# Side chains at the interface of a minibinder and an SRPBCC protein

The starting design is a 63-residue minibinder that lays two helices and a short loop against an SRPBCC family protein from Pseudomonadota. Everything here is computational: predictions, not laboratory assays, supply the structures and decide each outcome.

Target sequence: MSCDTAFIRVRRSADEVFAFMADPANMSLWSFGTWRTEIDSAGLVRGTSIKDGAETYVRVEAHPEQRLIDYHVGTTPGSLSARIFGRVTPEAVFGDGLGTGLALTVFRTAEMDDARWESLIAAHRVELDIVKSALETGHDHRNA

Starting design: MTELEEDLKNLVKHYVDYYILEDRKDELEEAFKRLLLFFDEKEQELMRSFYEEFIEENKEEFR

Modelled complex:
Amino acid sequence: MSCDTAFIRVRRSADEVFAFMADPANMSLWSFGTWRTEIDSAGLVRGTSIKDGAETYVRVEAHPEQRLIDYHVGTTPGSLSARIFGRVTPEAVFGDGLGTGLALTVFRTAEMDDARWESLIAAHRVELDIVKSALETGHDHRNA
Amino acid sequence: MTELEEDLKNLVKHYVDYYILEDRKDELEEAFKRLLLFFDEKEQELMRSFYEEFIEENKEEFR
């Protein structure tokens, strides 16, 4: 399988969810690949993975009218690829009172073996739980 | 404790607290197993130790 989408409902407005996901300063709150971050003057995120401390680089490209966020990810600043994106869907589309929809889609690259791919897609589901917790409760592990 | 180990402890605490706060304790064990899949065996052993600690804290203090 070359694509996976994780999905969750967040009891906050679409604007709030989008702003949270589009802000590079928030990546250290939810993203396992960038659990600790430094952000340069051009907005490039240099992060370290909670798994092993490995460096990951991310550029966050936000599209507010579509509520779409492209995450350009790589192991060096010069080799980023847009293999992860977020999409935010307002509650009104669902009509059930369960909140805003947040989808996180990842594409499998040729270098990913099955174990790495399965680990990555499992991590995305956990990451969305963390996003929901942070938005709905203000929970912030960085202040522990 | 190393910085990475401290991060793992805080992650496990957040995750356990979240499931308890949402009244989804029945789902917590399976959710924790999913969380562990991202990590290697040594980290998993450490995280299980933190998990057990936090489960015990919540059983005694908040019931």
């Amino acid at each position: 399988m070359s694509c996976d989408t994780a999905f969750i409902r967040v009891r906050r407005s679409a604007d709030e969810v989008f702003a949270f996901m589009a802000d590079p300063a928030n990546m250290s709150l939810w993203s396992f690949g960038t659990w600790r971050t430094e952000i340069d003057s051009a907005g490039l995120v240099r992060g370290t993975s909670i798994k092993d401390g490995a460096e990951t680089y991310v550029r966050v490209e936000a599209h507010p009218e579509q509520r779409l966020i492209d995450y350009h990810v790589g192991t060096t600043p010069g080799s980023l690829s847009a293999r992860i994106f977020g999409r935010v869907t307002p509650e009104a589309v669902f009509g059930d009172g369960l909140g805003t929809g947040l989808a996180l889609t990842v594409f499998r690259t040729a270098e990913m073996d099955d174990a790495r791919w399965e680990s990555l897609i499992a991590a995305h589901r956990v990451e969305l739980d963390i996003v929901k917790s942070a938005l709905e409760t203000g929970h912030d592990h960085r202040n522990a | 404790m190393t910085e990475l180990e401290e991060d793992l402890k805080n992650l496990v605490k957040h995750y356990v607290d979240y499931y308890i706060l949402e009244d989804r304790k029945d789902e917590l064990e399976e959710a924790f197993k999913r969380l562990l899949l991202f990590f290697d065996e040594k980290e998993q052993e450490l995280m299980r130790s933190f998990y057990e600690e936090f489960i015990e804290e919540n059983k005694e203090e908040f019931r």

On the binder's first helix, Glu3 and Asp7 form salt bridges with target Arg36, while Leu4, Leu8 and Leu11 gather around target Ile50. Binder His14, Tyr15 and Tyr18 follow the target helix carrying Asp129, Ile130 and Ser133. The binder's second helix brings Leu35 and Phe38 against target Phe32, and its loop sets Phe39 beside target Ile50 and Lys51.

Each variant is made from, and compared with, the parent, meaning the best design so far. Mutated residues always belong to the binder, and the partners they contact belong to the target.

## 1. Middle of the first helix

Does the Leu11Asp, Tyr15Arg variant hold the target more tightly? Seemingly not; its predicted grip loosens. Leu11 touches target Phe32, Trp35 and Ile50, whereas aspartate keeps only Trp35. Arg15 reaches Ile130 but gives up tyrosine's Val126 contact and hydrogen bond to Asp129. A carboxylate probably suits this nonpolar patch poorly, though either mutation could be responsible.

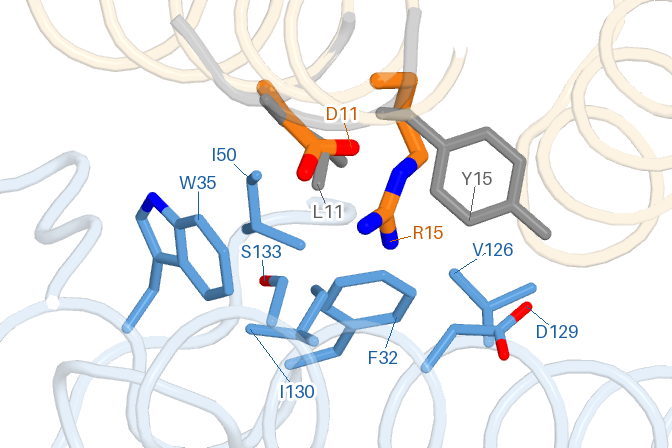
Leu11Asp and Tyr15Arg near target Phe32, Trp35, Ile50 and Asp129, with old side chains gray, new ones orange and target residues blue. In every panel, a dashed line is a polar contact in that particular model; a bond that most other predictions lack is treated as absent in the text.

## 2. First helix and loop

Do Leu11Met, Tyr18Thr, Leu21Ser and Phe39Asp together improve or spoil binding? They are predicted to spoil it. The variant has no reliable placement, so its contacts are unknown. Small polar residues replace those touching target Ser133 and Thr137, and a charge replaces the ring beside Ile50, plausibly costing packing.

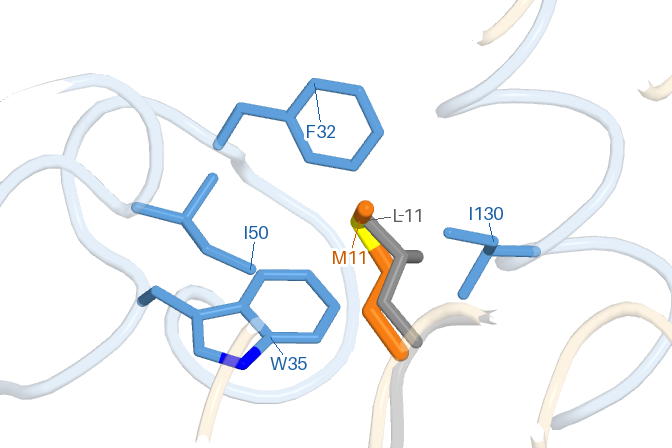
Leu11Met beside target Phe32, Trp35, Ile50 and Ile130.

## 3. Two aromatic positions

Should we expect Tyr18His with Phe38His to leave binding intact or change it? Expect a large change for the worse. The model cannot settle on a pose. The parent's Tyr18 rests on target Ser133, and its Phe38 on Phe32, Lys51 and Ala123. Histidine may be too polar for the latter site.

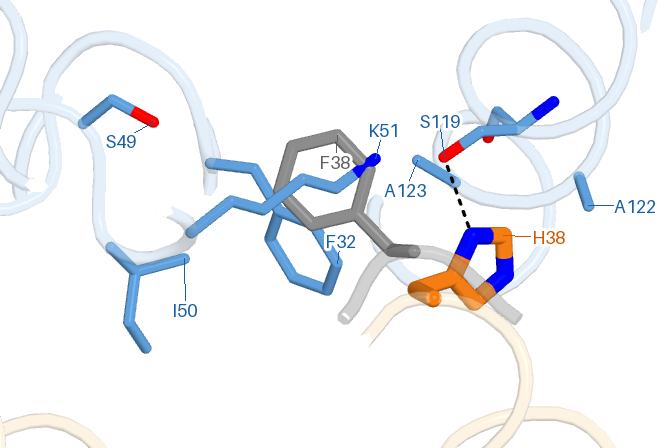
Phe38His among target Phe32, Lys51 and Ala123.

## 4. Either side of target Ile50

Is Leu4Met with Phe39Tyr bad news for binding? Yes, very bad news in the prediction. Both original residues touch target Ile50. A more flexible chain and an added hydroxyl look mild, yet no trustworthy pose remains to explain the loss.

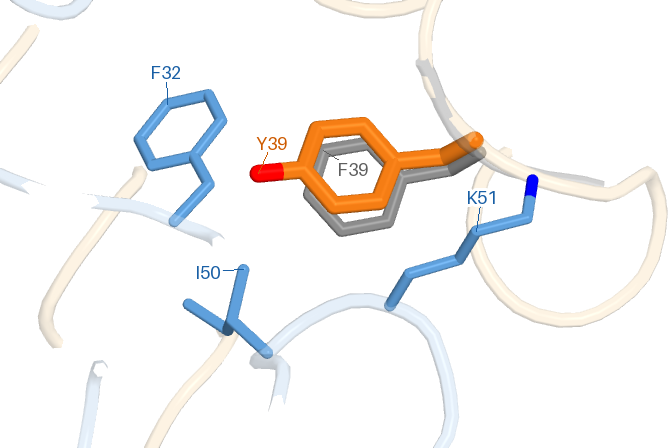
Phe39Tyr near target Phe32, Ile50 and Lys51, with the variant laid onto the parent's pose.

## 5. Three acids and a ring

Is the combination of Asp7Asn, Glu22Gln, Phe39Met and Asp40Ser neutral for binding? No, it is computed to be strongly detrimental. Placement becomes uncertain. The three acids formed salt bridges with target Arg36, Arg11 and Lys51 respectively, which uncharged replacements cannot do. That may matter, but the ring at 39 disappears too.

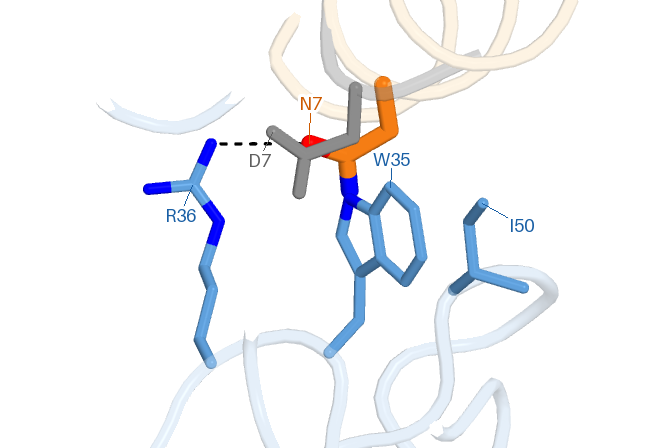
Asp7Asn beside target Trp35, Arg36 and Ile50.

## 6. Around target Ile50 and Lys51

With budget only for improvements, does the Leu4Gly, Leu11Tyr, Phe38Tyr, Asp40Leu variant qualify? It doesn't; predicted binding falls steeply. Without a dependable pose, we can only infer why. Glycine removes a side chain from target Ile50 and tends to destabilize helices, both tyrosines bring hydroxyls toward Phe32, and Leu40 cannot pair with Lys51.

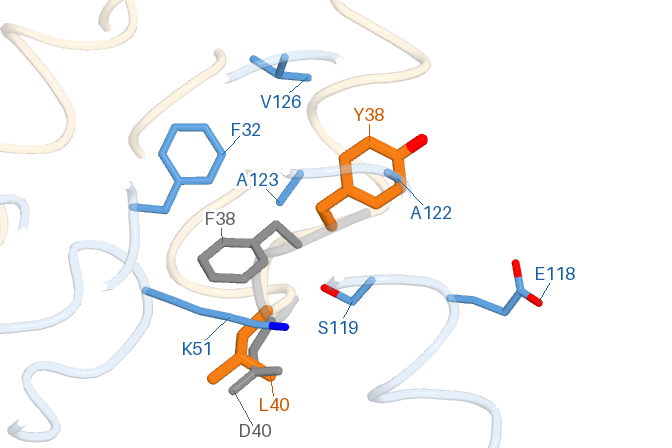
Phe38Tyr and Asp40Leu near target Phe32, Lys51 and Ala123.

## 7. End of the second helix

Does the Leu35Arg, Phe38Tyr variant grip more tightly? Seemingly not; its modelled grip loosens greatly. Its position on the target is unresolved. Leu35 lies against target Phe32 and Val126, an unpromising place for a charge, although Phe38Tyr has now appeared in two losses.

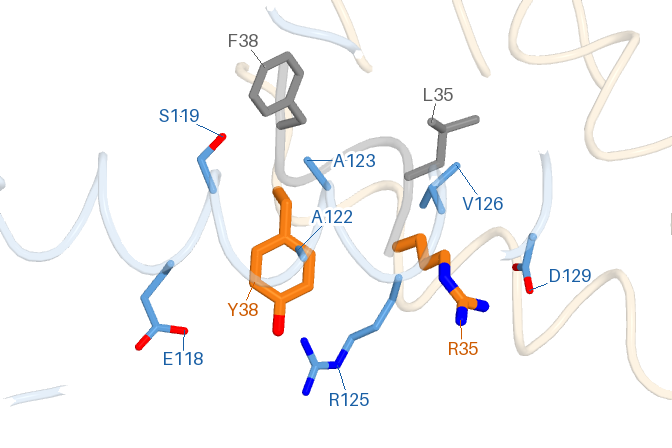
Leu35Arg and Phe38Tyr near target Ala122, Ala123 and Val126.

## 8. Both helices and the loop

Do Asn10Ser, Arg34Tyr, Phe38Leu and Phe39His tend to improve or spoil binding? They spoil it badly, by prediction. No credible pose emerges. Asn10 touched target Ala144 and Arg34 only grazed Ala122 and Val126, so the two more engaged phenylalanines, both against Lys51, are the likelier source of the loss.

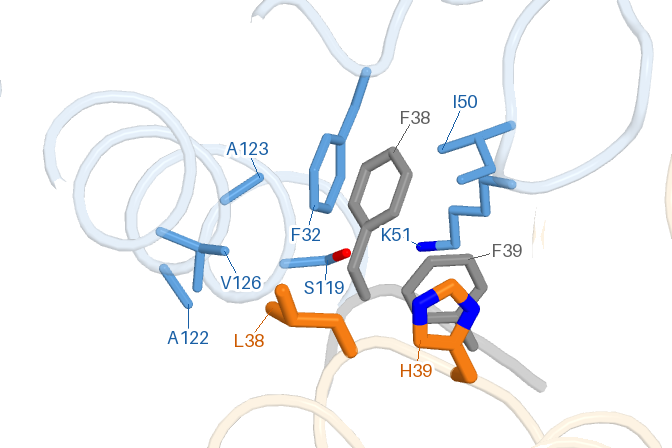
Phe38Leu and Phe39His near target Phe32, Ile50 and Lys51.

## 9. Start of the first helix

Should Leu4Tyr with Asn10Glu leave binding intact? No, it is expected to become much worse. The binder's placement is again doubtful. Tyrosine may fit poorly in leucine's space by target Ile50 and Asp52, but the new charge near Ala144 cannot be excluded as a cause.

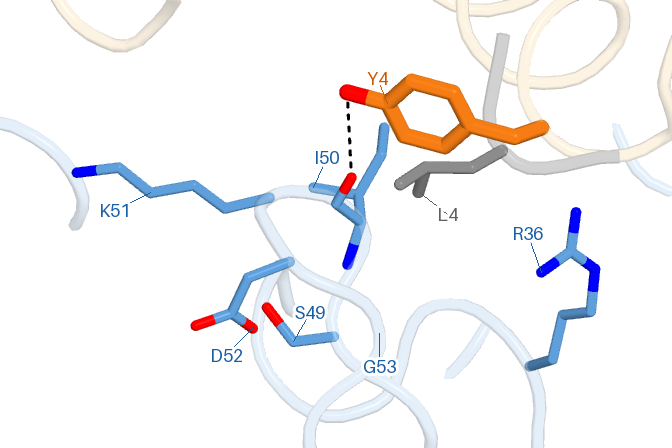
Leu4Tyr beside target Ile50, Lys51 and Asp52.

## 10. Two shorter side chains

Is Glu22Asp with Phe38Val bad news for binding? No, the prediction is good news. Val38 keeps target Phe32, Lys51 and Ala123, adds Ala122, and moves its backbone hydrogen bond from Lys51 to Ser119. Asp22 loses the salt bridge to target Arg11 and stays near the like-charged Glu136. Binder His14 also loses its bond to Ser133, and Leu21 its Thr137 contact.

Given those losses, a snugger fit of compact valine is the likelier explanation. Both mutations carry forward in the new parent.

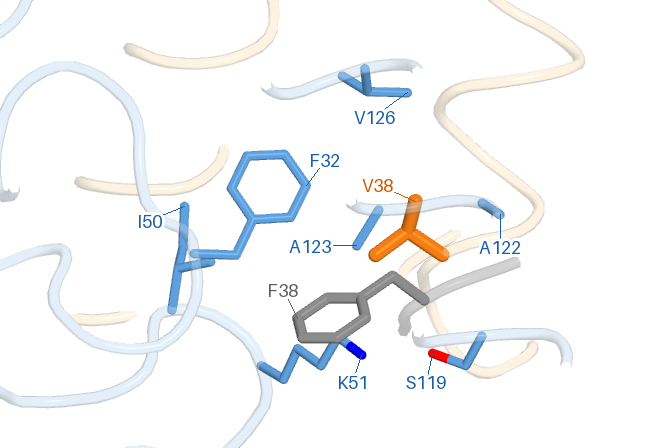
Phe38Val among target Phe32, Lys51, Ser119, Ala122 and Ala123.

## 11. Across the interface

Is the Leu4Glu, Asp17Glu, Leu35Arg, Phe39Tyr variant neutral? No, it is predicted to be very detrimental. It yields no reliable pose. Glu4 puts an acid where leucine touched target Ile50 and Asp52, and Glu17 lengthens a residue beside His139. Leu35Arg and Phe39Tyr each recur from earlier losses, suggesting that their sites near target Phe32 dislike polar groups.

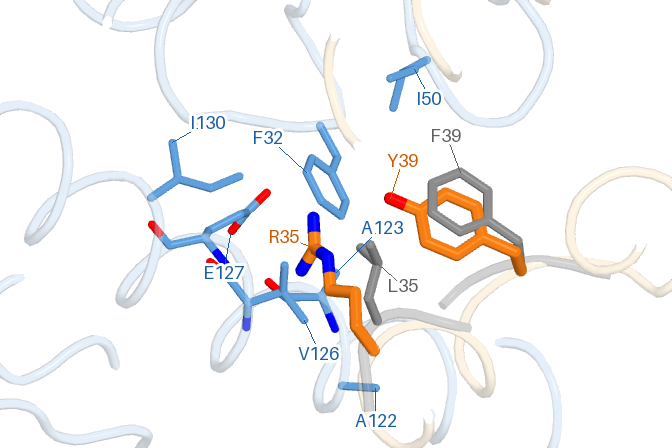
Leu35Arg and Phe39Tyr near target Phe32, Ile50 and Val126, with the variant laid onto the parent's pose.

## 12. Two nonpolar replacements

If only gains earn a place, does Leu11Met with Phe39Val qualify? It doesn't; computed binding goes down. Met11 retains all of leucine's partners. Val39, however, only brushes target Lys51, where phenylalanine packed against Phe32, Ile50 and Lys51. Binder Leu37 gains a backbone bond to Ser119 and takes over Ala122 from Val38, but that apparently does not make up for the ring.

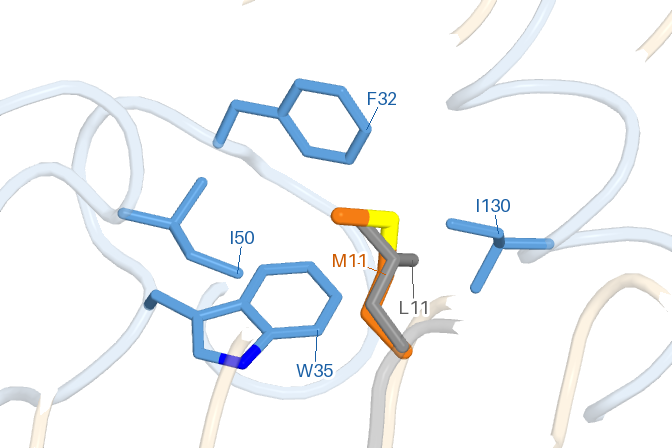
Leu11Met among target Phe32, Trp35, Ile50 and Ile130.

## 13. One position on each helix

Does the Tyr19His, Val38Met variant hold on more tightly? Seemingly not; its predicted hold is far weaker. His19 makes no lasting contact, where tyrosine hydrogen-bonded to target Asp129. Met38 reaches Val126 but loses Lys51 and the backbone bond to Ser119. Either lost hydrogen bond could contribute.

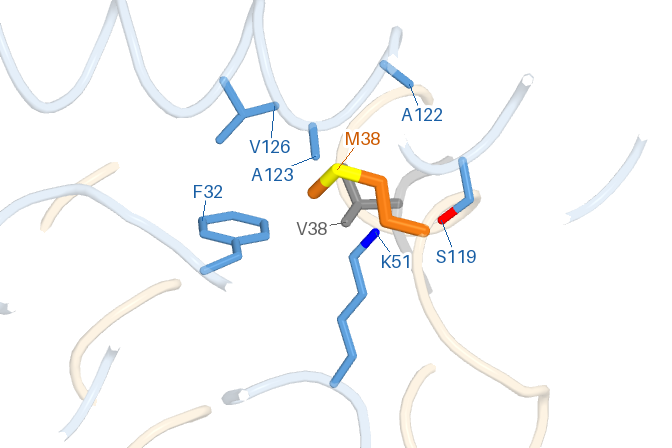
Val38Met among target Phe32, Ala122, Ala123 and Val126.

## 14. Three larger residues and one smaller

Do Leu4Phe, His14Arg, Tyr15Thr and Val38Phe improve or spoil binding? The model has them spoiling it severely. Phe4 barely reaches target Ile50, and Thr15 loses both Val126 and Asp129. Phe38 recovers its backbone bond to Lys51. Arg14 hydrogen-bonds to His141 and the Leu29 backbone, and binder Arg24 gains a salt bridge to Asp129. These new polar contacts apparently cannot offset the lost packing.

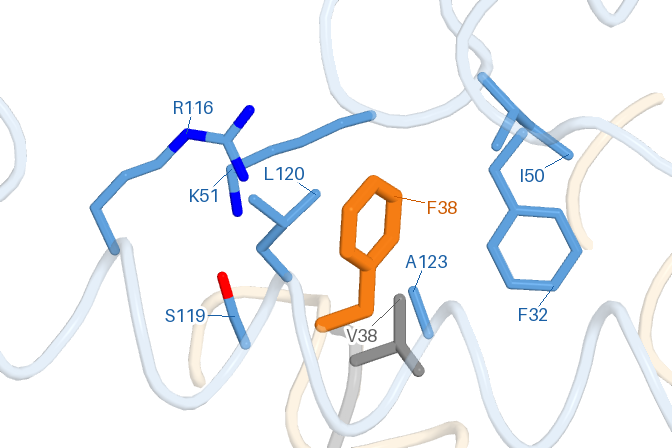
Val38Phe among target Phe32, Lys51, Ser119 and Ala123.

## 15. One charge removed, another added

Should we expect Glu3Leu with Leu11Lys to preserve binding? No, expect a sharp decline. Leu3 loses the salt bridge to target Arg36. Lys11 still touches Phe32 and Trp35, but both it and binder Leu8 lose Ile50. Although binder Tyr18 gains Ile130 and His139, a charge at 11 again accompanies poorer coverage of the nonpolar patch.

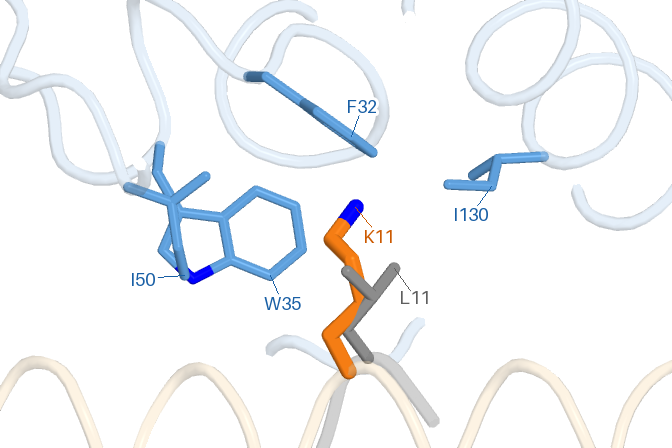
Leu11Lys near target Phe32, Trp35 and Ile50.

## 16. Two positions on each helix

Are Asp7Glu, Asp22Leu, Leu35Met and Leu37Asn bad news for binding? No, together they are predicted to help. The longer Glu7 keeps its salt bridge to target Arg36 and now packs against it too. Leu22 removes a negative charge near Glu136 and contacts Ser133, Glu136 and Thr137. Met35 keeps Val126 but loses Phe32, and Asn37 gives up only glancing contacts. Binder Tyr18 adds a hydrogen bond to the His139 backbone.

Better packing and less repulsion plausibly explain the gain, though no mutation is isolated. All four enter the new parent.

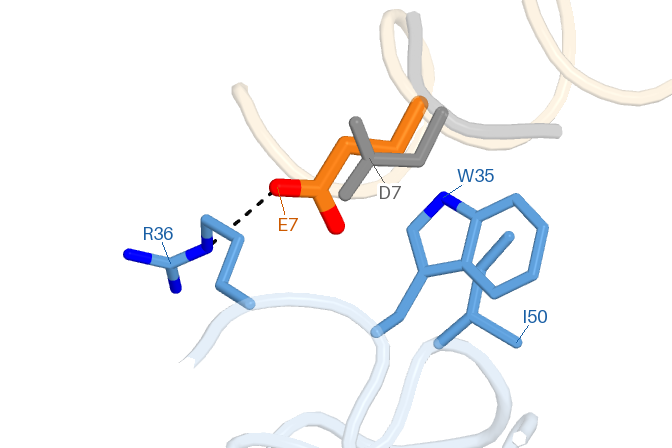
Asp7Glu beside target Trp35, Arg36 and Ile50.

## 17. Two branched side chains

Is Glu7Val with Ala31Leu a neutral change? No, it is modelled as highly detrimental. The pose becomes unreliable. Valine cannot form a salt bridge with target Arg36, echoing the earlier loss with Asp7Asn, and Leu31 puts nonpolar bulk near the charged Asp129.

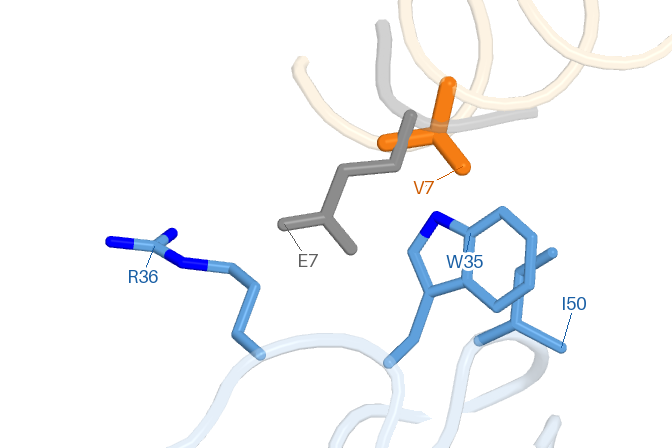
Glu7Val beside target Trp35, Arg36 and Ile50.

## 18. Facing the target helix

On a budget reserved for better binders, does Tyr18Thr with Ala31Lys qualify? It qualifies; predicted binding goes up. Ala31 hardly touched target Asp129, whereas lysine forms a salt bridge with it. Thr18 keeps Ser133 and His139 and adds Thr137, giving up Ala134, His141 and the backbone hydrogen bond. Binder Leu11 and His14 gain Ile130, and His14 bonds to Ser133 again, while binder Tyr15 loses Val126.

The salt bridge is an appealing explanation, but the mutations are not tested apart. Tyr18Thr also appeared in losing variant 2, so its company evidently matters. Both mutations carry forward.

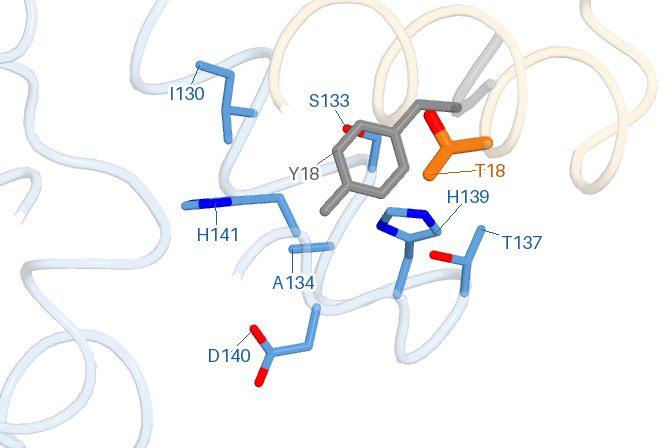
Tyr18Thr beside target Ser133, Thr137 and His139.

## 19. Three rings and a threonine

Does the Glu3Thr, Leu4Tyr, Tyr15Phe, Arg34Phe variant hold the target more tightly? Seemingly not; its computed grip loosens drastically. Thr3 loses the salt bridge to target Arg36, and Phe34 trades the parent's bridge to Asp129 for packing on Ala122 and Arg125. Phe15 shifts from Ile130 to Val126. Tyr4 gains hydrogen bonds to the Ile50 and Lys51 backbone, but the lost charge pairs probably count for more.

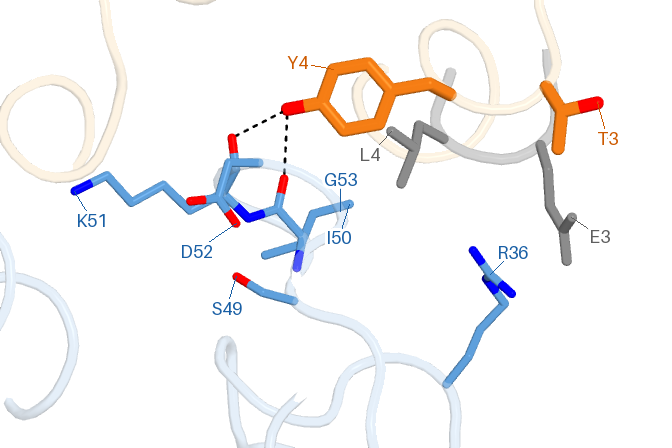
Glu3Thr and Leu4Tyr near target Arg36, Ile50 and Lys51.

## What this target wants

The best design is variant 18, with a confident modelled interface and far better predicted binding than the start. It carries Asp7Glu, Tyr18Thr, Glu22Leu, Ala31Lys, Leu35Met, Leu37Asn and Phe38Val.

Final design: MTELEEELKNLVKHYVDTYILLDRKDELEEKFKRMLNVFDEKEQELMRSFYEEFIEENKEEFR

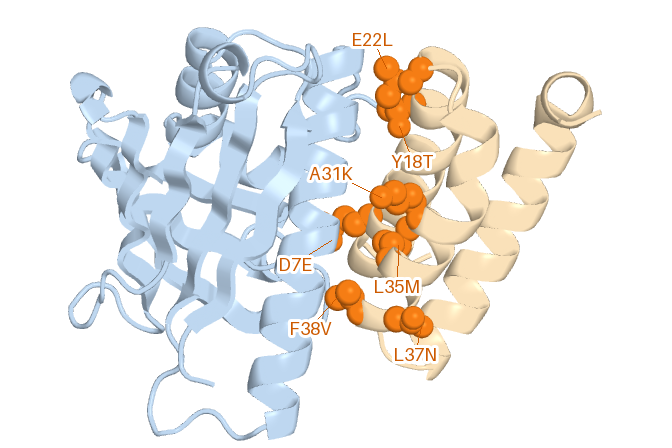
The whole final complex, with the target pale blue, the binder pale orange and side chains that differ from the start as orange spheres.

Every variant combines mutations, so preferences at single positions are inferences. The predictions favor a nonpolar center: binder leucines at 4, 8 and 11 around target Ile50, phenylalanine at 39 against Phe32, Ile50 and Lys51, compact valine at 38 by Ala122 and Ala123, and methionine or leucine at 35 against Val126.

Around that center, they favor complementary charges, with binder acids at 3 and 7 for target Arg36, and Lys31 and Arg34 for target Asp129. Along the target helix, they favor binder His14 hydrogen-bonding to Ser133 and His139, Tyr15 against Ile130, threonine at 18 alongside the other retained mutations, and leucine rather than an acid at 22, beside Glu136.

The predictions argue against putting charges at binder positions 4, 11, 35 or 39, removing the acids that face target Arg36, or enlarging Val38. Even conservative replacements of binder Leu4, Leu11 and Phe39 appear only in variants predicted to bind less well.